# A minibinder on the helical face of a pilus assembly protein

The starting design was a 79-residue helical minibinder that lay against a pilus assembly protein from Microbacterium paludicola. All structures and binding outcomes described here were computed, and none was measured.

Target sequence: MFFLVVLTILQAAVYLHGYNLAQAAAAVAVEETRLYDGGTGDGYAAASSTAAKSGGMLNNISVNVSRSATQVSATVTGDVPLLVPGMNLTVTGTASGPVERWVD

Starting design: MQDAIDILRAAVEINRMSTRFLEENAGSISPAEYRKQQRENAALARAIDDMLRKALREARADGDPGSVRQVEELLRELA

In silico complex, binder last:
């Protein structure tokens, strides 16, 4: 009983850290891509850098950034270690925001 | 006992790392998302603290001063 609870707590810690990374990466991608002269490549690079930051818990990172005339959205997906062998646990971070207008 | 302490040590380290990362990136995520993640990290820290205190009680009952010292250190790090 006690050991299983402790192991579950560790799994939850790993999951939450991976989720925090994915959410931050998605938010950064939107911020870079929504700039007046920003592109999806700028957002992709920023998100990739953010997701690769310390902890080393997020593997198989996938970044998808899209920009329309009015909206930017980003999705960052990655795998966190599952302490039960043979399985992966996937986290997904999402963000969206309006394209910055520069008309002045 | 040592296996559980090792697992709890890893959980403490990850919880602290996650909290630091959240604080460093607070400006990038929405206020609602920041509060959600902070609440979740705090709840996890509470659960880890509860398990550390149970481990401390058992280590004291067993007369294992090495385990007592390790658990006490982890409780301080989590505080």
């Amino acid at each position: 009983m006690f050991f299983l609870v402790v192991l579950t707590i560790l799994q939850a810690a790993v999951y939450l850290h991976g989720y925090n990374l994915a959410q931050a990466a998605a938010a950064v991608a939107v911020e870079e891509t929504r700039l007046y002269d920003g592109g999806t490549g700028d957002g992709y690079a920023a998100a990739s850098s953010t997701a690769a930051k310390s902890g080393g818990m997020l593997n198989n990172i996938s970044v998808n950034v899209s920009r329309s005339a009015t909206q930017v959205s980003a999705t960052v997906t990655g795998d966190v270690p599952l302490l039960v062998p043979g399985m992966n646990l996937t986290v997904t971070g999402t963000a969206s925001g309006p394209v910055e207008r520069w008309v002045d | 006992m040592q296996d559980a302490i090792d697992i709890l040590r890893a959980a403490v380290e990850i919880n602290r790392m996650s909290t630091r990362f959240l604080e460093e990136n607070a400006g990038s995520i929405s206020p609602a998302e920041y509060r959600k993640q902070q609440r979740e990290n705090a709840a996890l820290a509470r659960a880890i603290d509860d398990m550390l205190r149970k481990a401390l009680r058992e280590a004291r009952a067993d007369g294992d001063p090495g385990s007592v010292r390790q658990v006490e250190e982890l409780l301080r790090e989590l505080a």

Two binder helices met the target's N-terminal helical stretch. Helix 1 ran from the target's F2 to A24, touching V6, L10 and H17 on the way. Helix 2 ran back alongside it, past the target's Y19, L16 and I9. Each mutant was made from, and compared with, the best design so far, called the reference. Edits were carried forward only when a mutant became the new reference.

## Around the target's F2

The first edit, A55V, enlarged a helix 2 alanine that grazed the target's F2. Under this edit, interaction with the target was predicted to be unaffected. Valine reached the ring no better, so its extra carbons probably buried little surface.

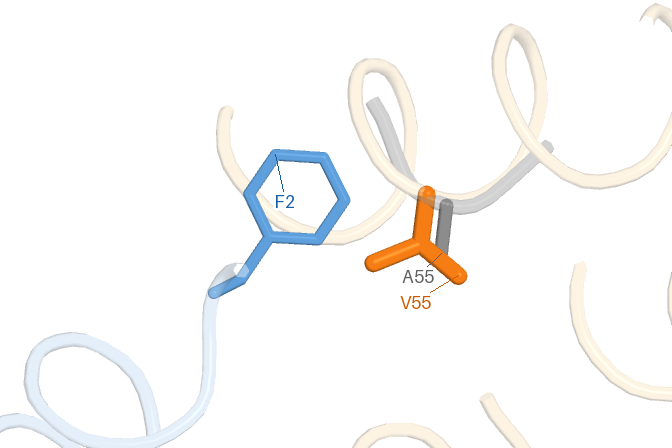
A55V beside the target's F2, with the old side chain in gray, the new one in orange and target residues in blue. Each close-up shows one of several predicted models, with close polar atoms joined by dashes; only those that persist from model to model count as bonds in the text.

K54R exchanged a neighbouring lysine that rested on the same F2. Next to the reference, the mutant was predicted to bind about equally well. Arginine kept the contact, plausibly because both side chains offer a long aliphatic stem to an aromatic ring.

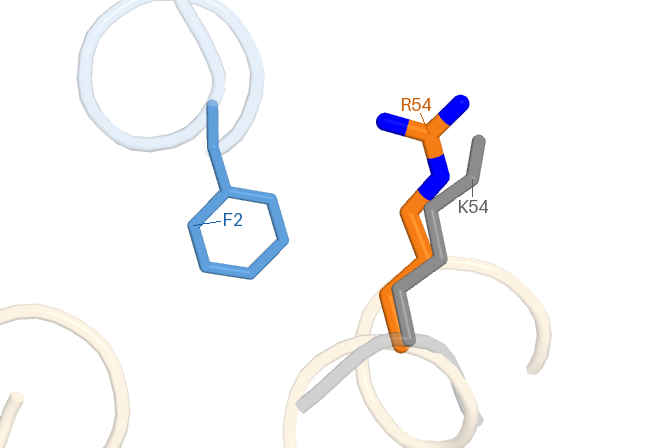
K54R beside the target's F2.

A4T, L8M and M17E came together in helix 1, where the old residues touched the target's F2, V6 and H17, respectively. The computed verdict was improved binding, and this mutant became the reference. Binder T4 now reached V6 as well as F2, M8 stayed on V6, and E17 kept H17 while adding a hydrogen bond to the target's S54. The binder's S18 also gained a hydrogen bond to H17, and its F21 gained contact with H17 and T50. Fuller packing and new polar links may both have helped, but no edit could be credited alone.

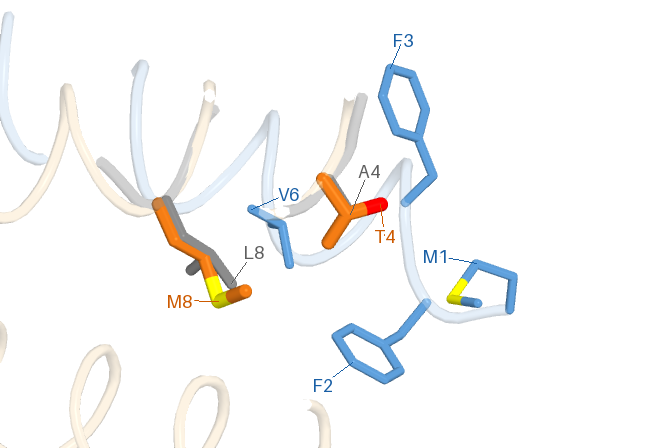
A4T and L8M with the target's M1, F2, F3 and V6.

## Along the two binding helices

E40L, A47G and A55V altered helix 2. The old E40 and A55 lay against the target's L16 and F2, while A47 only brushed I9. The mutant was predicted to engage the target about as strongly as the reference did. Leucine kept the L16 contact, and G47 and V55 only skimmed their partners. A hydrophobic residue at position 40 brought no evident benefit, perhaps because glutamate's methylenes already covered L16 adequately.

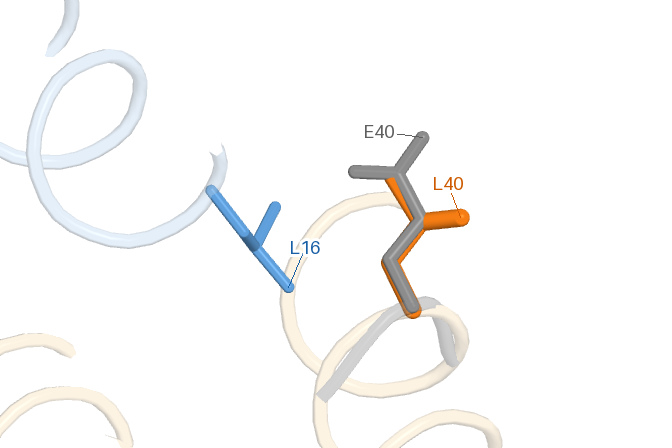
E40L against the target's L16.

I7V, F21D and E40D shortened three side chains. I7 had sat among the target's F3, V6, L7 and L10, F21 among H17, L21, A24, T50 and K53, and E40 on L16. The modelled interface afterwards was plausibly less stable. V7 and D40 kept their partners, but D21 traded all the ring's packing for a hydrogen bond to H17, and binder S18 lost its own bond to that histidine. Loss of the ring was the likeliest cause, since a small carboxylate cannot cover a broad, partly nonpolar patch.

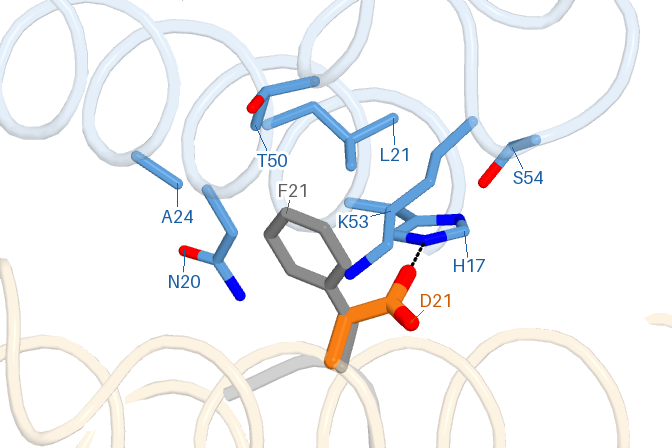
F21D among the target's H17, N20, L21, A24, T50, K53 and S54.

The next mutant combined E17I, S18N and A45K. Binder E17 had been hydrogen-bonded to the target's S54, and S18 to H17 and N20, while A45 had no steady partner. Under these edits, interaction was predicted to be strongly disfavoured. Isoleucine could not bond to S54 and scarcely reached H17. N18 retained both hydrogen bonds, but binder I14 lost the target's V14, and F21 lost H17 and K53. The missing S54 link, extra bulk at position 18, or both may have unsettled the helix.

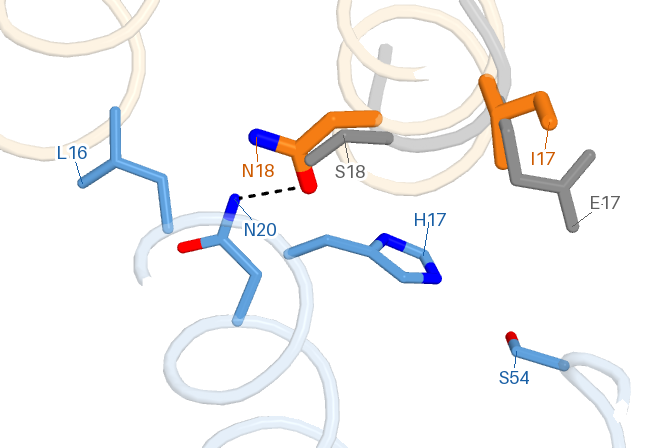
S18N and E17I with the target's L16, H17, N20 and S54.

Q37L, M51I and V68A followed. Q37 had touched the target's Y19 and N20, M51 had covered F2, V6 and I9, and V68, in helix 3, lay off the interface. Compared with the reference, the mutant was expected to bind about equally well. L37 exchanged N20 for Q23, and I51 exchanged V6 for V5. Elsewhere, binder N25 gained a hydrogen bond to the target's K53, while E33 lost one to Y19. These shifts may have roughly cancelled.

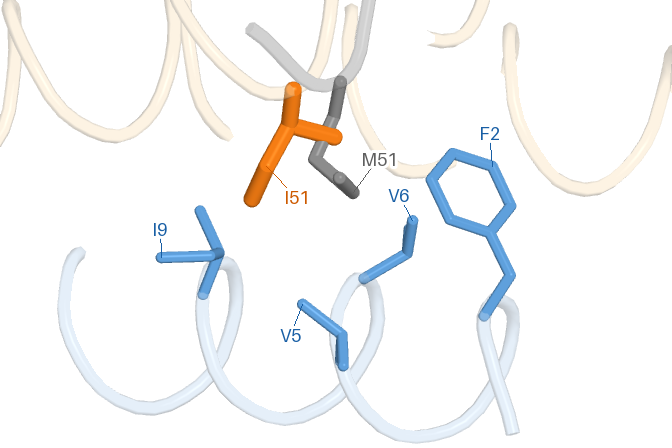
M51I with the target's F2, V5, V6 and I9.

## Helix 1 over the target's V6 to H17

A10L enlarged a binder alanine that lay on the target's L10. The predicted verdict was essentially unchanged binding. Leucine met the same partner and no other, suggesting that there was room here but no pocket to fill.

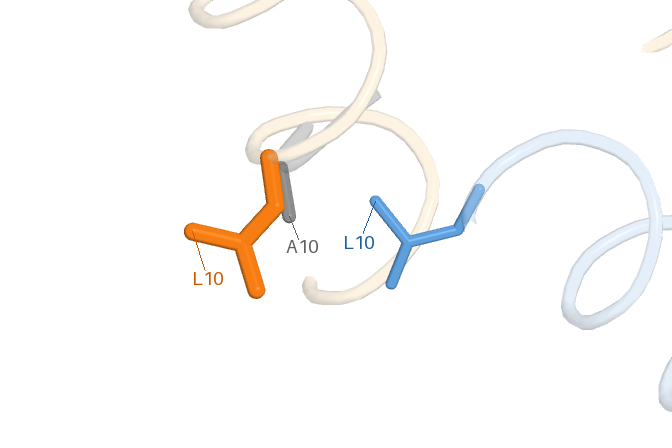
The binder's A10L against the target's L10.

I14L, S18N and R60K were made together. Binder I14 had packed against the target's A13, V14 and H17, S18 had bonded to H17 and N20, and R60 had no lasting contact. The mutant was predicted to engage the target far less strongly than the reference did. L14 kept its partners and added M57, whereas N18 lost the bond to N20. Both mutants carrying S18N fared much worse, hinting that serine's small size mattered. Neither isolated the edit, however, and leucine's different branching could also have been costly.

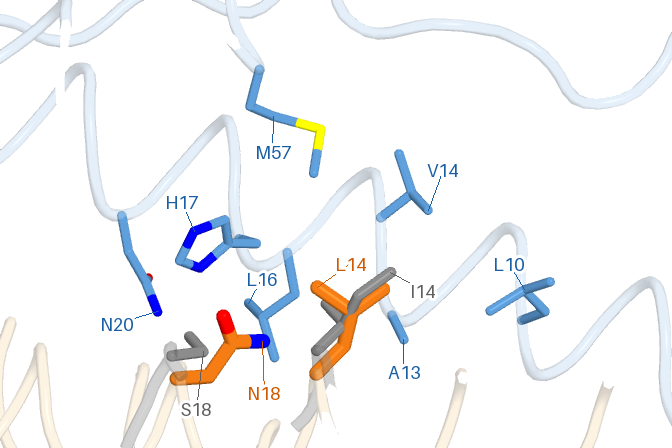
I14L and S18N with the target's L10, A13, V14, L16, H17, N20 and M57.

In the mutant with I7V, M8R and E40K, the old I7 had contacted the target's F3, V6, L7 and L10, M8 had touched V6, and E40 had touched L16. The modelled interface was plausibly as stable as before. Valine again kept all of isoleucine's partners, and R8 only grazed F2 and V6. K40 stayed on L16 despite the reversed charge, suggesting that the stem mattered there more than the tip. The tolerance of I7V here also strengthened the case against F21D in the earlier mutant.

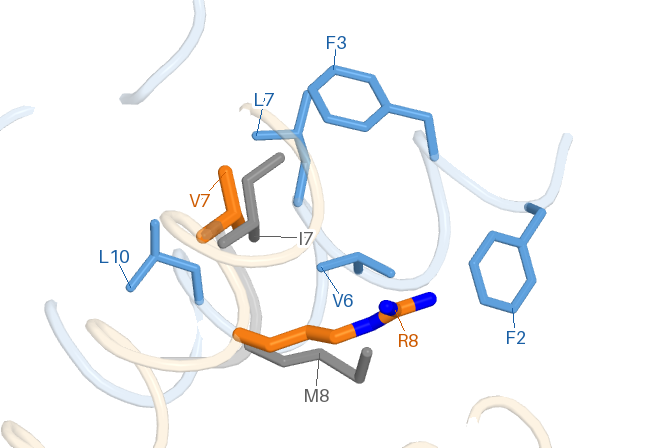
I7V and M8R with the target's F2, F3, V6, L7 and L10.

## The binder's N-terminus

M1P replaced the binder's first residue, which lay just ahead of helix 1 and brushed the target's own M1. Under this edit, interaction was predicted to be favoured, and the mutant became the reference, retaining A4T, L8M and M17E. Proline made no steady target contact, although binder M51 gained one with V5. The contacts hardly explained the result. Proline often suits the start of a helix, so it may have helped indirectly.

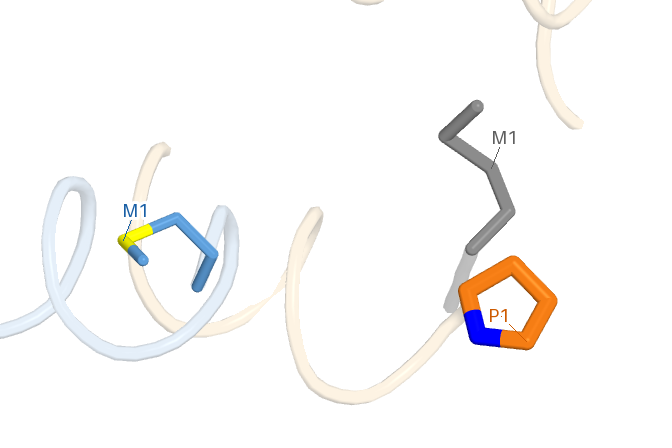
The binder's M1P near the target's M1.

## On either side of the target's H17

D3E, I14F and S28Q came next. Binder D3 had grazed the target's F3, and S28 had skimmed A27, V28 and E31, while I14 nestled among A13, V14, H17 and M57. Relative to the reference, the mutant was predicted to bind far worse. It could not be placed on the target with confidence, so its contacts were unknown. A rigid ring crowding the site of I14 was a reasonable suspect, though the other edits were not excluded.

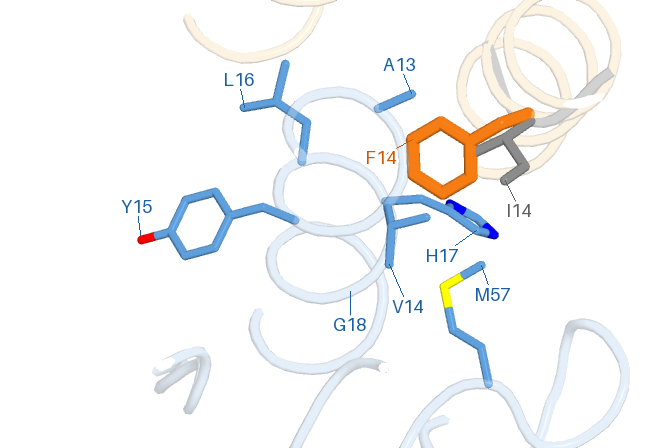
I14F, laid onto the earlier design's pose, with the target's A13 through G18 and M57.

F21H changed only the binder ring that spanned the target's H17, N20, L21, A24 and K53. The computed verdict was reduced binding. Histidine held on to L21 alone, and binder E17 lost its hydrogen bond to S54. Aromatic character was apparently not enough, and the patch seemed to need phenylalanine's larger, nonpolar face.

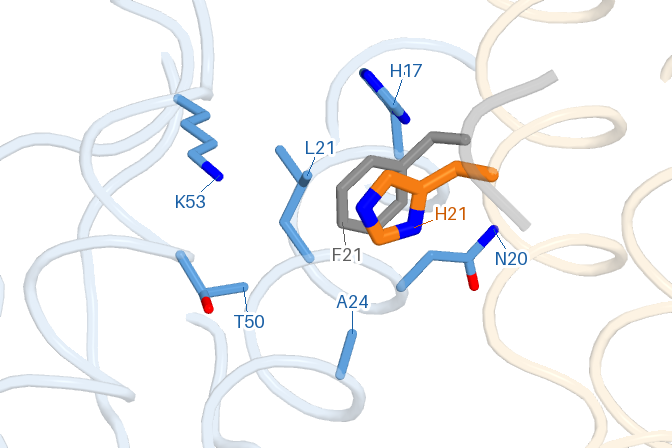
F21H among the target's H17, N20, L21, A24, T50 and K53.

I7T, F21A and I48R replaced three hydrophobic residues. I7 had contacted the target's F3, V6, L7 and L10, F21 had covered the patch around L21, and I48 had rested on I9. The mutant was predicted to engage the target much more weakly than the reference did. T7 lost F3, A21 barely reached H17 and L21, and R48 found no steady partner. The bond from binder E17 to S54 also disappeared. Stripping nonpolar surface from both helices probably accounted for the loss, though each edit's share was unclear.

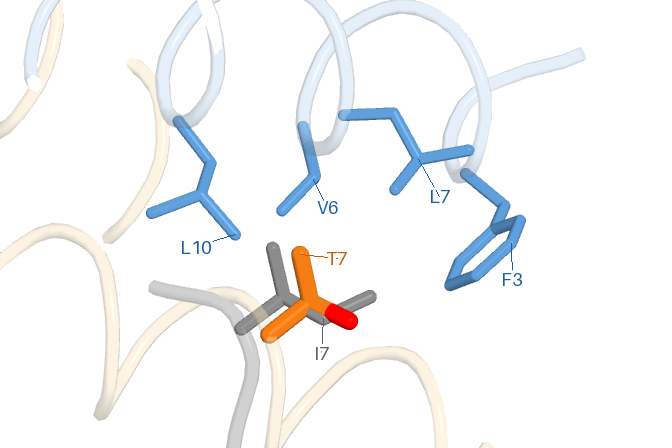
I7T with the target's F3, V6, L7 and L10.

## The face of helix 2

N41F put a ring where an asparagine had lightly touched the target's L16. The modelled interface was plausibly about as stable as before. F41 packed against L16 and N20, but binder I14 lost V14 and H17, and S18 lost its hydrogen bond to N20. The gain on one helix seemed to be paid for on the other.

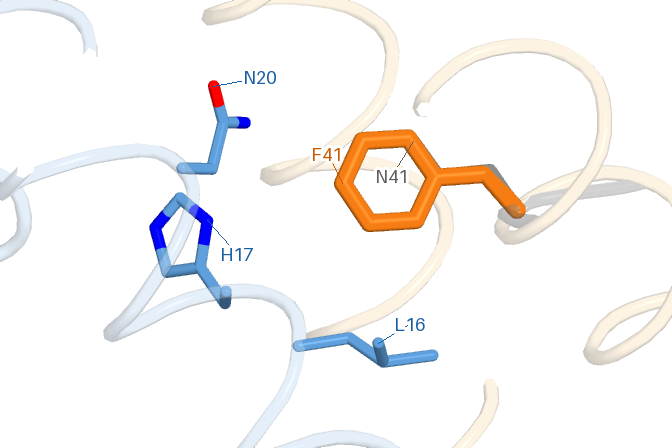
N41F with the target's L16, H17 and N20.

I48K changed only the isoleucine that met the target's I9. Under this edit, interaction was predicted to be strongly disfavoured. No reliable bound arrangement emerged. A charge is costly to bury against a hydrocarbon side chain, and it might also disturb the packing of the binder's own helices. Either explanation would fit the earlier mutant containing I48R too.

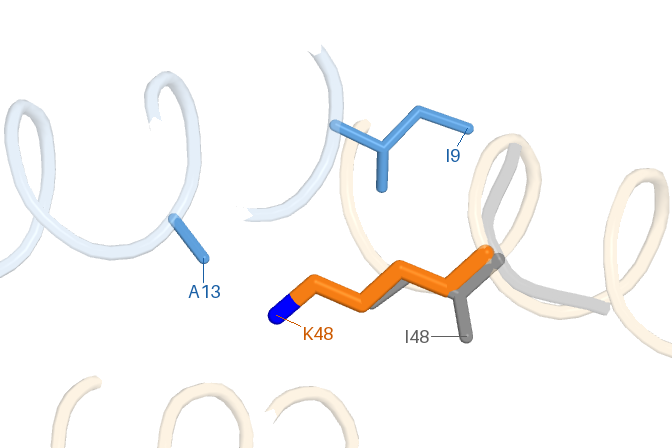
I48K, laid onto the earlier design's pose, with the target's I9 and A13.

K36A trimmed a lysine that only just reached the target's Y19. Next to the reference, the mutant was predicted to bind worse. Alanine made no steady contact, and binder E33 lost its hydrogen bond to Y19, bonding to Q23 instead. The lysine, one helical turn from E33, may have held that glutamate in position.

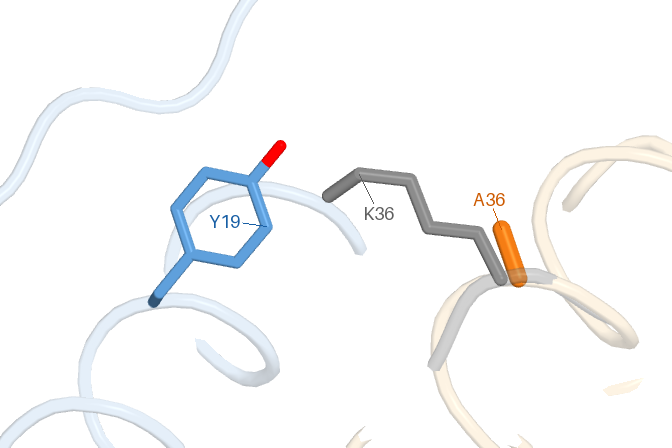
K36A near the target's Y19.

## The interface as a whole

The best design carried M1P, A4T, L8M and M17E. It was predicted to bind far better than the starting design, through a confidently modelled interface.

Final design: PQDTIDIMRAAVEINRESTRFLEENAGSISPAEYRKQQRENAALARAIDDMLRKALREARADGDPGSVRQVEELLRELA

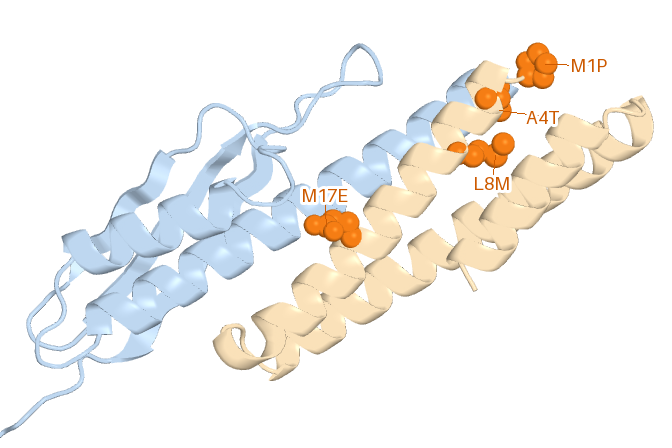
The final complex, with the target in pale blue, the binder in pale orange and side chains that differ from the start as orange spheres.

The predictions favoured a nonpolar strip along the target's helix, with a few polar links beside it. Single edits argued most clearly for binder F21 on the patch around the target's L21, for hydrophobic I48 on I9, and for K36 beside the E33 bond to Y19. Proline was preferred to methionine at binder position 1.

Combined edits suggested, less firmly, keeping isoleucine at binder position 14, a small serine at 18 to bond with the target's H17 and N20, and glutamate at 17 to reach S54. Binder T4, I7, M8 and M51 covered the target's F2 to L10, with valine tolerated at 7 and isoleucine at 51.

The changes to avoid were positive charge at binder position 48, smaller or more polar residues at 21, alanine at 36, and probably reshaping 14 or enlarging 18. Larger hydrophobic residues at 10, 41 and 55 brought no predicted gain.